# A minibinder against ADP-ribose pyrophosphatase

ADP-ribose pyrophosphatase is an enzyme that hydrolyses ADP-ribose to AMP and ribose 5-phosphate. The site addressed here comprised an exposed strand edge, a neighbouring nonpolar patch, and loops rich in glycine and charged residues.

Target sequence: MGGPTIEAVETLYEGWGRYLGVTVRRPDGVRLKREVEDHGGAAGLLAYDPERRTALLVLQLRVAMLLAGGHRDTLEIVAGLIEEDETPEACIRREAMEEAGLAVREIEPVVVMQTMPGISTERIHLYLAAYTLADRSGPGGGVASEAEDITVVELSLRDLADMADRGDLPDAKTMLLLQTLRIRRPDLF

Starting sequence of the 87-residue binder: MDFTASKEIEMEEEVAKLAIYLESKDGSSYFIIWPYFSRGIYPPSEEDLENLFDEVEALLEEDLTILEFILKAAELKRELKEELLAR

The predicted pose of the binder on its target:
Amino acid sequence: MGGPTIEAVETLYEGWGRYLGVTVRRPDGVRLKREVEDHGGAAGLLAYDPERRTALLVLQLRVAMLLAGGHRDTLEIVAGLIEEDETPEACIRREAMEEAGLAVREIEPVVVMQTMPGISTERIHLYLAAYTLADRSGPGGGVASEAEDITVVELSLRDLADMADRGDLPDAKTMLLLQTLRIRRPDLF
Amino acid sequence: MDFTASKEIEMEEEVAKLAIYLESKDGSSYFIIWPYFSRGIYPPSEEDLENLFDEVEALLEEDLTILEFILKAAELKRELKEELLAR
Repeated sequence: MGGPTIEAVETLYEGWGRYLGVTVRRPDGVRLKREVEDHGGAAGLLAYDPERRTALLVLQLRVAMLLAGGHRDTLEIVAGLIEEDETPEACIRREAMEEAGLAVREIEPVVVMQTMPGISTERIHLYLAAYTLADRSGPGGGVASEAEDITVVELSLRDLADMADRGDLPDAKTMLLLQTLRIRRPDLF
Repeated sequence: MDFTASKEIEMEEEVAKLAIYLESKDGSSYFIIWPYFSRGIYPPSEEDLENLFDEVEALLEEDLTILEFILKAAELKRELKEELLAR
């Protein structure tokens, strides 16, 4: 007798993503029903300059956080959804140019993060990448045709760490990569 | 805030840029805010960008955290963008 199996998947609503009703059969014959949000996977990158001891971040409107009573904009790493037939690495190179104007060279994989495993299928491929001033070759700011309004912010790594310590950096993927960098390269802080 | 500000304005055919540089007065740290404006139907003038810089620089007189400063600077950028779209 194997583990639980997915017996049925029903689309309950389809919009930007899909909201699904999933029936799971347990090995004991019990059926469970769960609701699942599915909008695909993503990639994210904390880009840092080891010489100047800075990082590139973006500030953008997050309607979900506005609805939840938080700030209008959230300070985050570069991130975006993986498009059809796109690898996570290709995705993050594209997003870095679009959002932050950054030509990414070598990237270091960190983890594939399960964003909200209780409700969403989203997994985010997280990377670190060193950059130099020469790699800042575009304007960033997002894609105008998608009504994106992204502010590019470069912060010292020390200031970013201080923000994290005060609770001023609540985005999970951003905190995860910053703390990973602090652990791997404490010399930069 | 204990920072000094400077700016760099670039007026290109397709893009107008304002880069804002902040440096700690003790010289130990700094951060940069990159307001980006595509050249749409109503692109910003150099004067628009200089005025935006002046408004962001004035925030340094307030007792703000780094996060509060970033959020307020982004709001000023958004206000200019809305103004340009209304022209």

All structures and changes in binding described here came from computation, and none was checked by experiment.

In the starting model, the binder's third strand paired with the target's strand edge through backbone hydrogen bonds to V152, E154 and S156. The binder's second helix covered target L59, V153 and M163 and presented basic side chains to target D73 and D149. Each design was made from, and compared with, the best one so far, called the incumbent. Mutations always refer to the binder.

## The paired strand

The I32T mutation was predicted to leave binding about the same. Threonine kept the backbone hydrogen bond to target E154 but lost isoleucine's packing against it, while binder R78 gained a salt bridge to target D149. The lost packing apparently mattered little, and the starting design remained the incumbent.

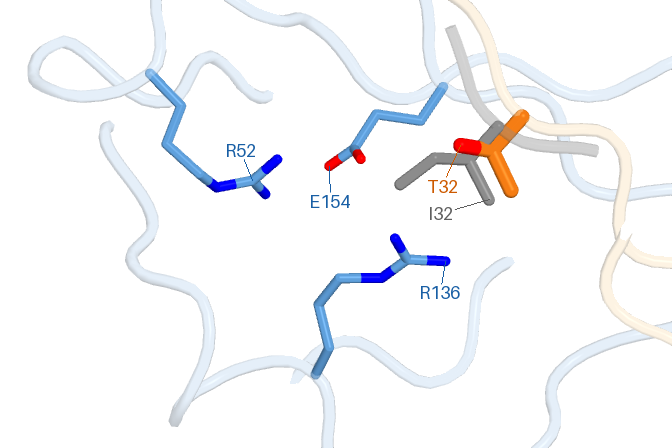
I32T near target R52, R136 and E154, with the old side chain in gray, the new one in orange and target residues in blue. Here and below, any dashes link polar atoms that lie close in one sampled model; some don't hold up in repeat predictions, and the text doesn't count them.

W34E was predicted to improve binding and was carried forward. Tryptophan had rested against target R136 and V152. Glutamate kept both the packing and the backbone hydrogen bond with V152 and formed a salt bridge with R136. Pairing the arginine's charge probably outweighed the cost of approaching the acidic target E154. Elsewhere, binder V15 reached target P139, binder K17 came near the like-charged R136, and binder I66 left target M163.

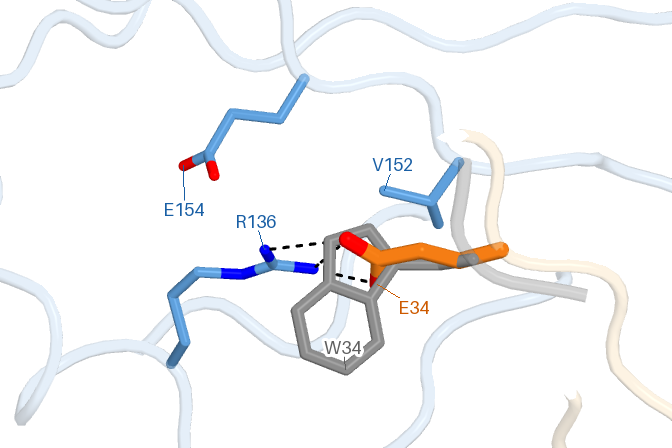
W34E beside target R136, V152 and E154.

The K17Q+F31R design was predicted to bind far worse. On the binder's second strand, Q17 replaced the repulsion from target R136 with packing and a hydrogen bond to the backbone of target P139. Binder R31 still touched target L155 and added a salt bridge to target D159, but binder S29 and Y30 lost their hydrogen bonds to that aspartate, and binder V15 left P139. Arginine may have been a poor substitute for phenylalanine against a leucine, although neither mutation was tested alone.

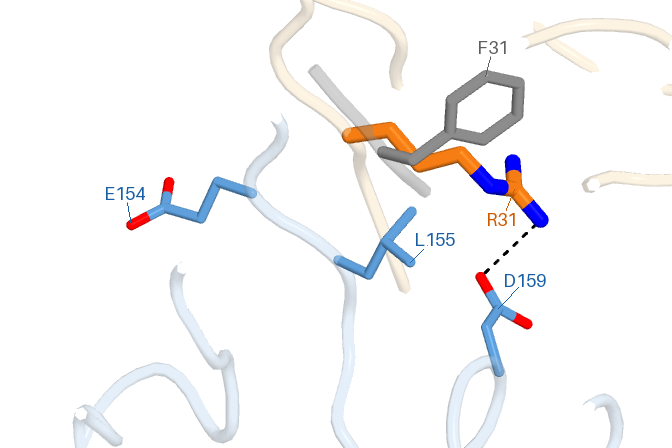
F31R with target E154, L155 and D159.

S29Q was predicted to impair binding. Glutamine preserved serine's hydrogen bond to target D159 and added packing against it, so the contacts did not explain the loss. A longer, more flexible side chain may have paid more to hold the same bond.

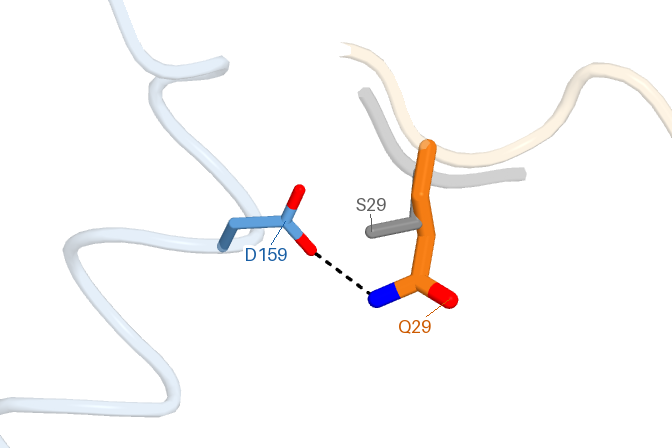
S29Q next to target D159.

## The helix face and the ends of the strand

I66F+R78W, both on the second helix, was predicted to bind worse than the incumbent. Binder F66 kept the contact with target D159 and reached target M163. Binder W78 escaped the repulsion from target R72 but traded salt bridges with target D73 and D149 for a hydrogen bond and packing, respectively. Binder L71 also lost contact with D73, and binder V15 with target P139. Either bulky ring could have been responsible.

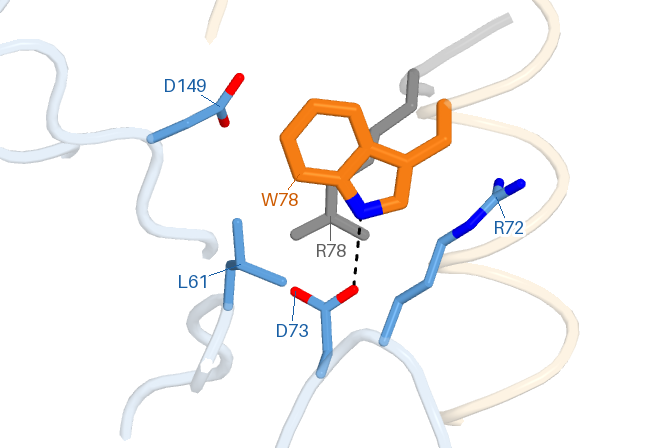
R78W among target L61, R72, D73 and D149.

The pair S29K+K81H was predicted to impair binding. Binder K29 turned the hydrogen bond with target D159 into a salt bridge, but its neighbour Y30 lost backbone hydrogen bonds to target S156 and D159 while gaining a bond to target R52. Binder H81 made no lasting contact where lysine had paired with target D149. A long residue at position 29 and the missing helix charge were both plausible causes.

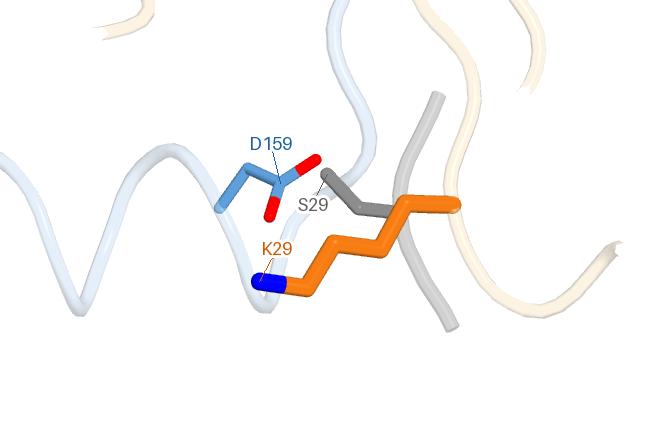
S29K beside target D159.

For S38L, predicted binding was essentially unchanged. Serine and leucine both only grazed target A144, so the added nonpolar surface probably found little to cover. A new hydrogen bond from binder Y36 to the backbone of target G140 brought no evident benefit.

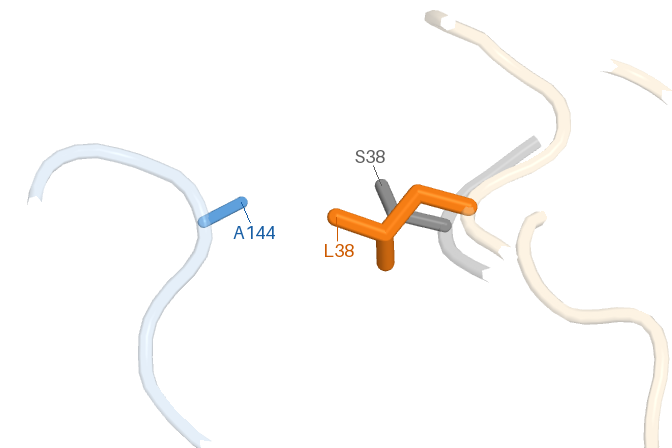
S38L near target A144.

Y30S+L71R was predicted to bind better and became the incumbent. Binder S30 kept a backbone hydrogen bond to target D159 but gave up tyrosine's contacts with target R52, T54 and S156. On the helix, leucine had simply leaned on target H71 and D73. Arginine packed against target L59 and H71 and hydrogen-bonded to that histidine and the backbone of D73. Its nonpolar stem and polar tip seemed well suited to this mixed surface, though the two mutations' contributions were not separated.

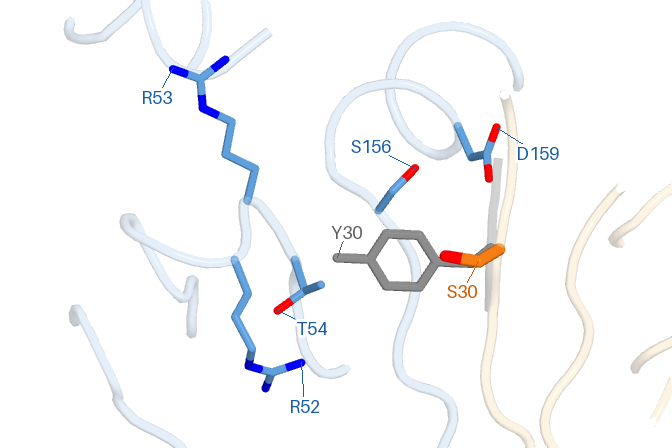
Y30S with target R52, R53, T54, S156 and D159.

R78Y made no appreciable difference to predicted binding. Tyrosine lay against target R72, D73 and D149 and hydrogen-bonded to D73, replacing arginine's salt bridges to the aspartates and its repulsion from R72. These changes may have cancelled, suggesting that a positive charge was dispensable here. The incumbent kept its arginine.

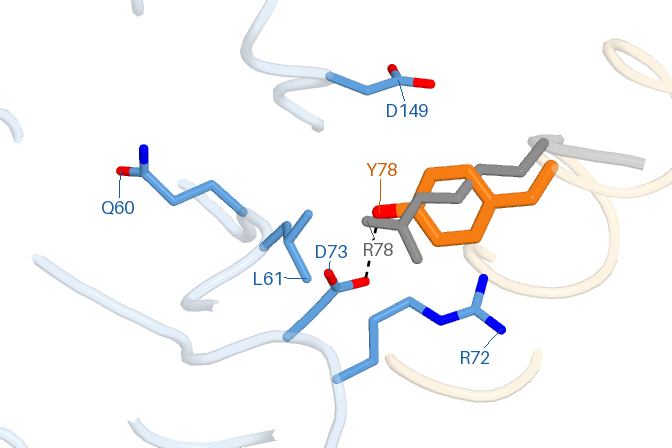
R78Y among target Q60, L61, R72, D73 and D149.

T65H, in the loop before the second helix, was predicted to impair binding severely. Threonine had only brushed target D168, yet the histidine variant could not be placed reliably on the target, leaving no contacts to interpret. Threonine often caps the start of a helix, so a structural role was one possibility.

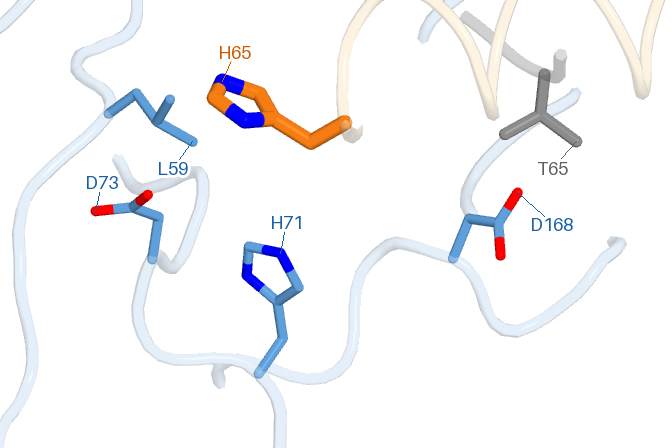
T65H laid onto the incumbent's pose, near target L59, H71, D73 and D168.

## The middle of the strand and the adjoining helix

The E34D+R71L design was predicted to bind far worse. Binder D34 retained glutamate's kinds of contact with target R136 and V152. The restored leucine still touched target H71 and D73 but lacked arginine's hydrogen bonds and its packing against target L59, and binder S30 lost its backbone bond to target D159. This was consistent with a preference for arginine at binder position 71, but the shorter aspartate may also have strained the strand pairing.

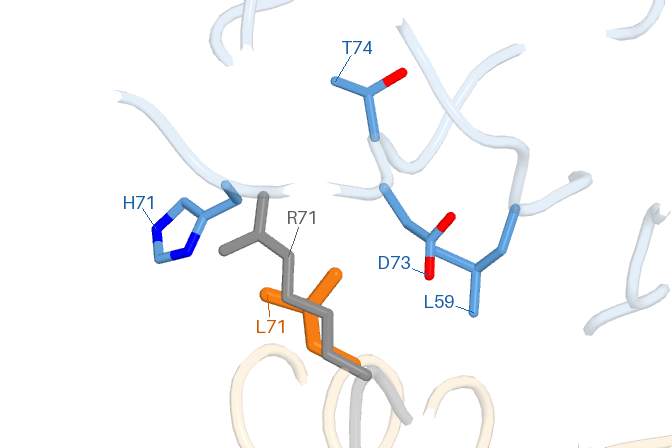
R71L with target L59, H71, D73 and T74.

P35F was predicted to improve binding and was retained. Proline had scarcely reached target T151, whereas phenylalanine packed against it. Binder Y36 also gained contact with target V152, and binder K17 no longer sat near target R136. The ring probably supplied useful buried surface, and removing a proline may have let the strand adopt a more regular shape.

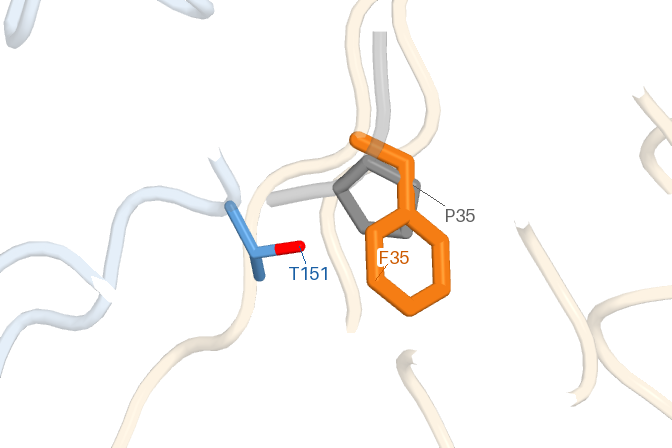
P35F beside target T151.

Together, I32R+I70M were predicted to impair binding. Binder R32 kept the backbone bond to target E154 and packed against it, but brought a positive charge close to target R136. Binder M70 held on to target V153 while exchanging target L59 for L155. The helix also lost contacts with target L75 and T151. Repulsion, altered helix packing or both could have accounted for the result.

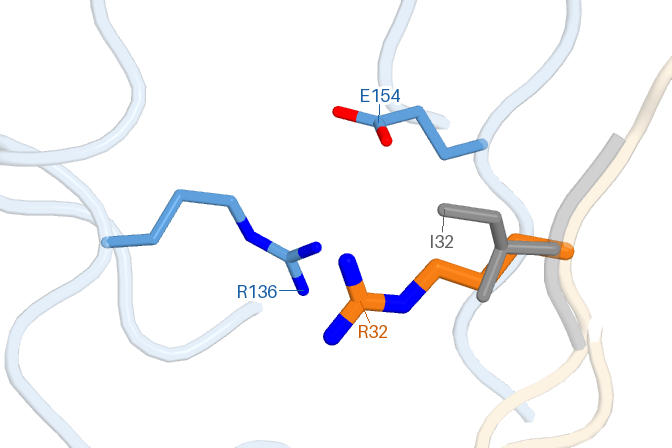
I32R near target R136 and E154.

## The rims of the site and the nonpolar patch

With S30W, predicted binding stayed about level. Where serine had made only slight contact, tryptophan packed against target T54 and S156, with backbone hydrogen bonds to target S156 and D159. These additions did not displace the incumbent, which suggested that the position tolerated bulk without rewarding it.

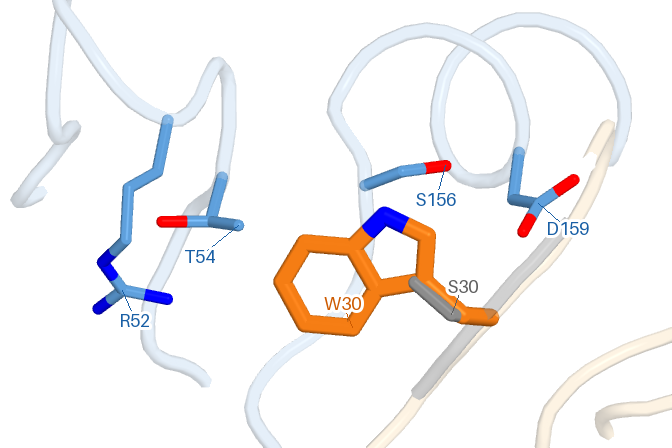
S30W with target R52, T54, S156 and D159.

S29N+S30V was predicted to bind about as well as the incumbent. Binder N29 kept the hydrogen bond to target D159 and added one to target S156, which binder V30 hardly touched. On the helix, contact with target M163 passed from binder L67 to I66, and binder I70 left target L59. Asparagine, being short and polar, appeared able to stand in for serine.

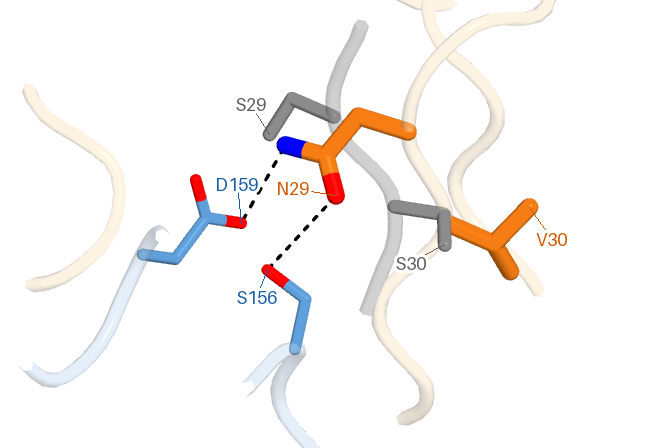
S29N+S30V beside target S156 and D159.

The S38D+I41V design showed no clear change in predicted binding. Binder D38 settled against target A144, which serine had only skimmed, and V41 in the following loop touched that alanine as isoleucine had. This rim seemed to discriminate little among the side chains tried.

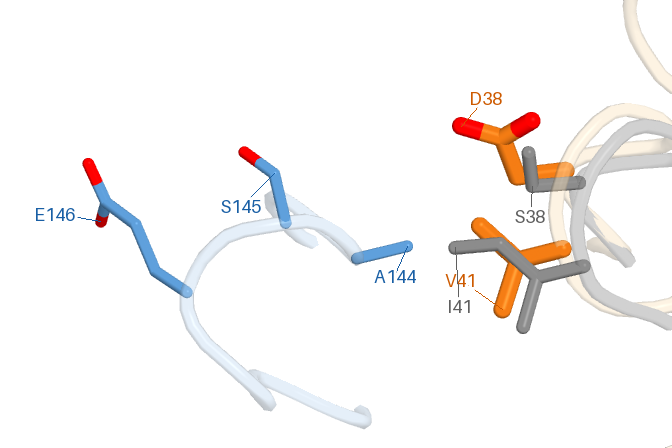
S38D+I41V near target A144, S145 and E146.

F35Q+Y36L was predicted to bind far worse. Binder F35 had covered target T151, and binder Y36 had lain across target P139, G140, G141 and V152. Neither replacement held a stable contact, and the binder shifted, losing the hydrogen bond from its S29 to target D159 and the packing of its E34 against target V152. Flat rings fit well against glycine-rich backbone, so an aromatic anchor had probably been removed, though each mutation's share remained unknown.

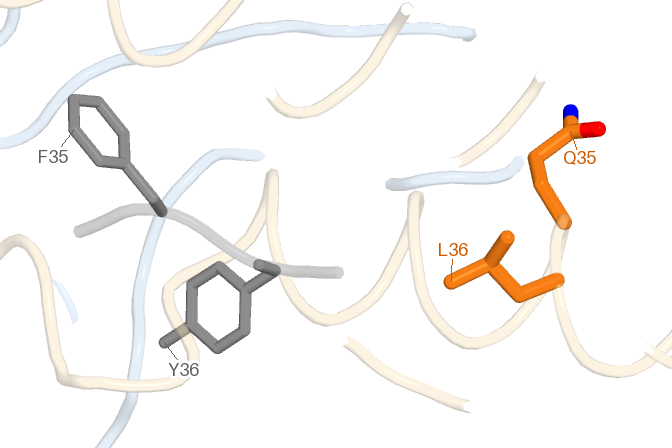
F35Q+Y36L with the old binder laid onto the new pose, where no target residue was close enough to draw.

L67I was predicted to be roughly neutral for binding and was not adopted. Isoleucine touched target L75, M163 and D168 just as leucine had, suggesting that either branched nonpolar side chain fitted. Added contacts from binder S30 to target S156 and from binder I66 to M163 made no evident difference.

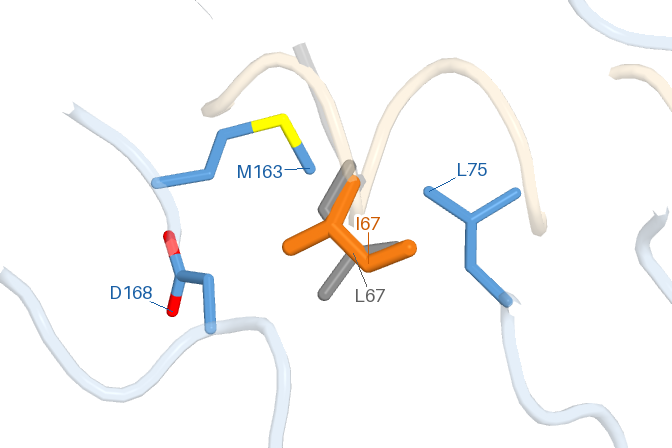
L67I among target L75, M163 and D168.

## The whole interface

The best design carried Y30S+W34E+P35F+L71R. It was predicted to bind far better than the starting design, and its interface was modelled with confidence.

Final sequence: MDFTASKEIEMEEEVAKLAIYLESKDGSSSFIIEFYFSRGIYPPSEEDLENLFDEVEALLEEDLTILEFIRKAAELKRELKEELLAR

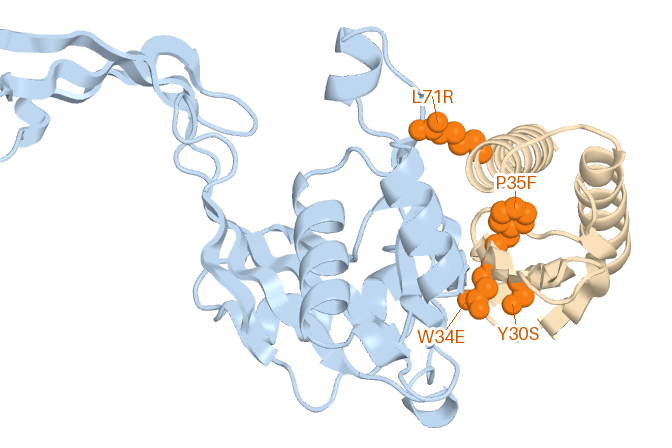
The final complex, with the target in pale blue, the binder in pale orange and the side chains that differed from the start as orange spheres.

The predictions favoured a binder strand paired with the backbone of target V152 and E154, carrying glutamate at position 34 to meet target R136 and aromatic rings at 35 and 36 to cover target T151 and the glycine-rich loop. They were also consistent with a short hydrogen-bonding residue at binder position 29 for target D159 and a nonpolar one at 31 for target L155.

On the binder's helix, the favoured design had branched nonpolar residues at 66, 67 and 70, arginine at 71 against target L59, H71 and D73, and lysines at 77 and 81 beside target D149. Binder positions 30, 38 and 41 were permissive, while 32 accepted threonine and 78 tyrosine.

The predictions argued against glutamine at binder position 29 and histidine at 65. On the less certain evidence of paired mutations, they also disfavoured arginine at 31 or 32, lysine at 29, the bulky I66F+R78W pair, and loss of the rings at 35 and 36.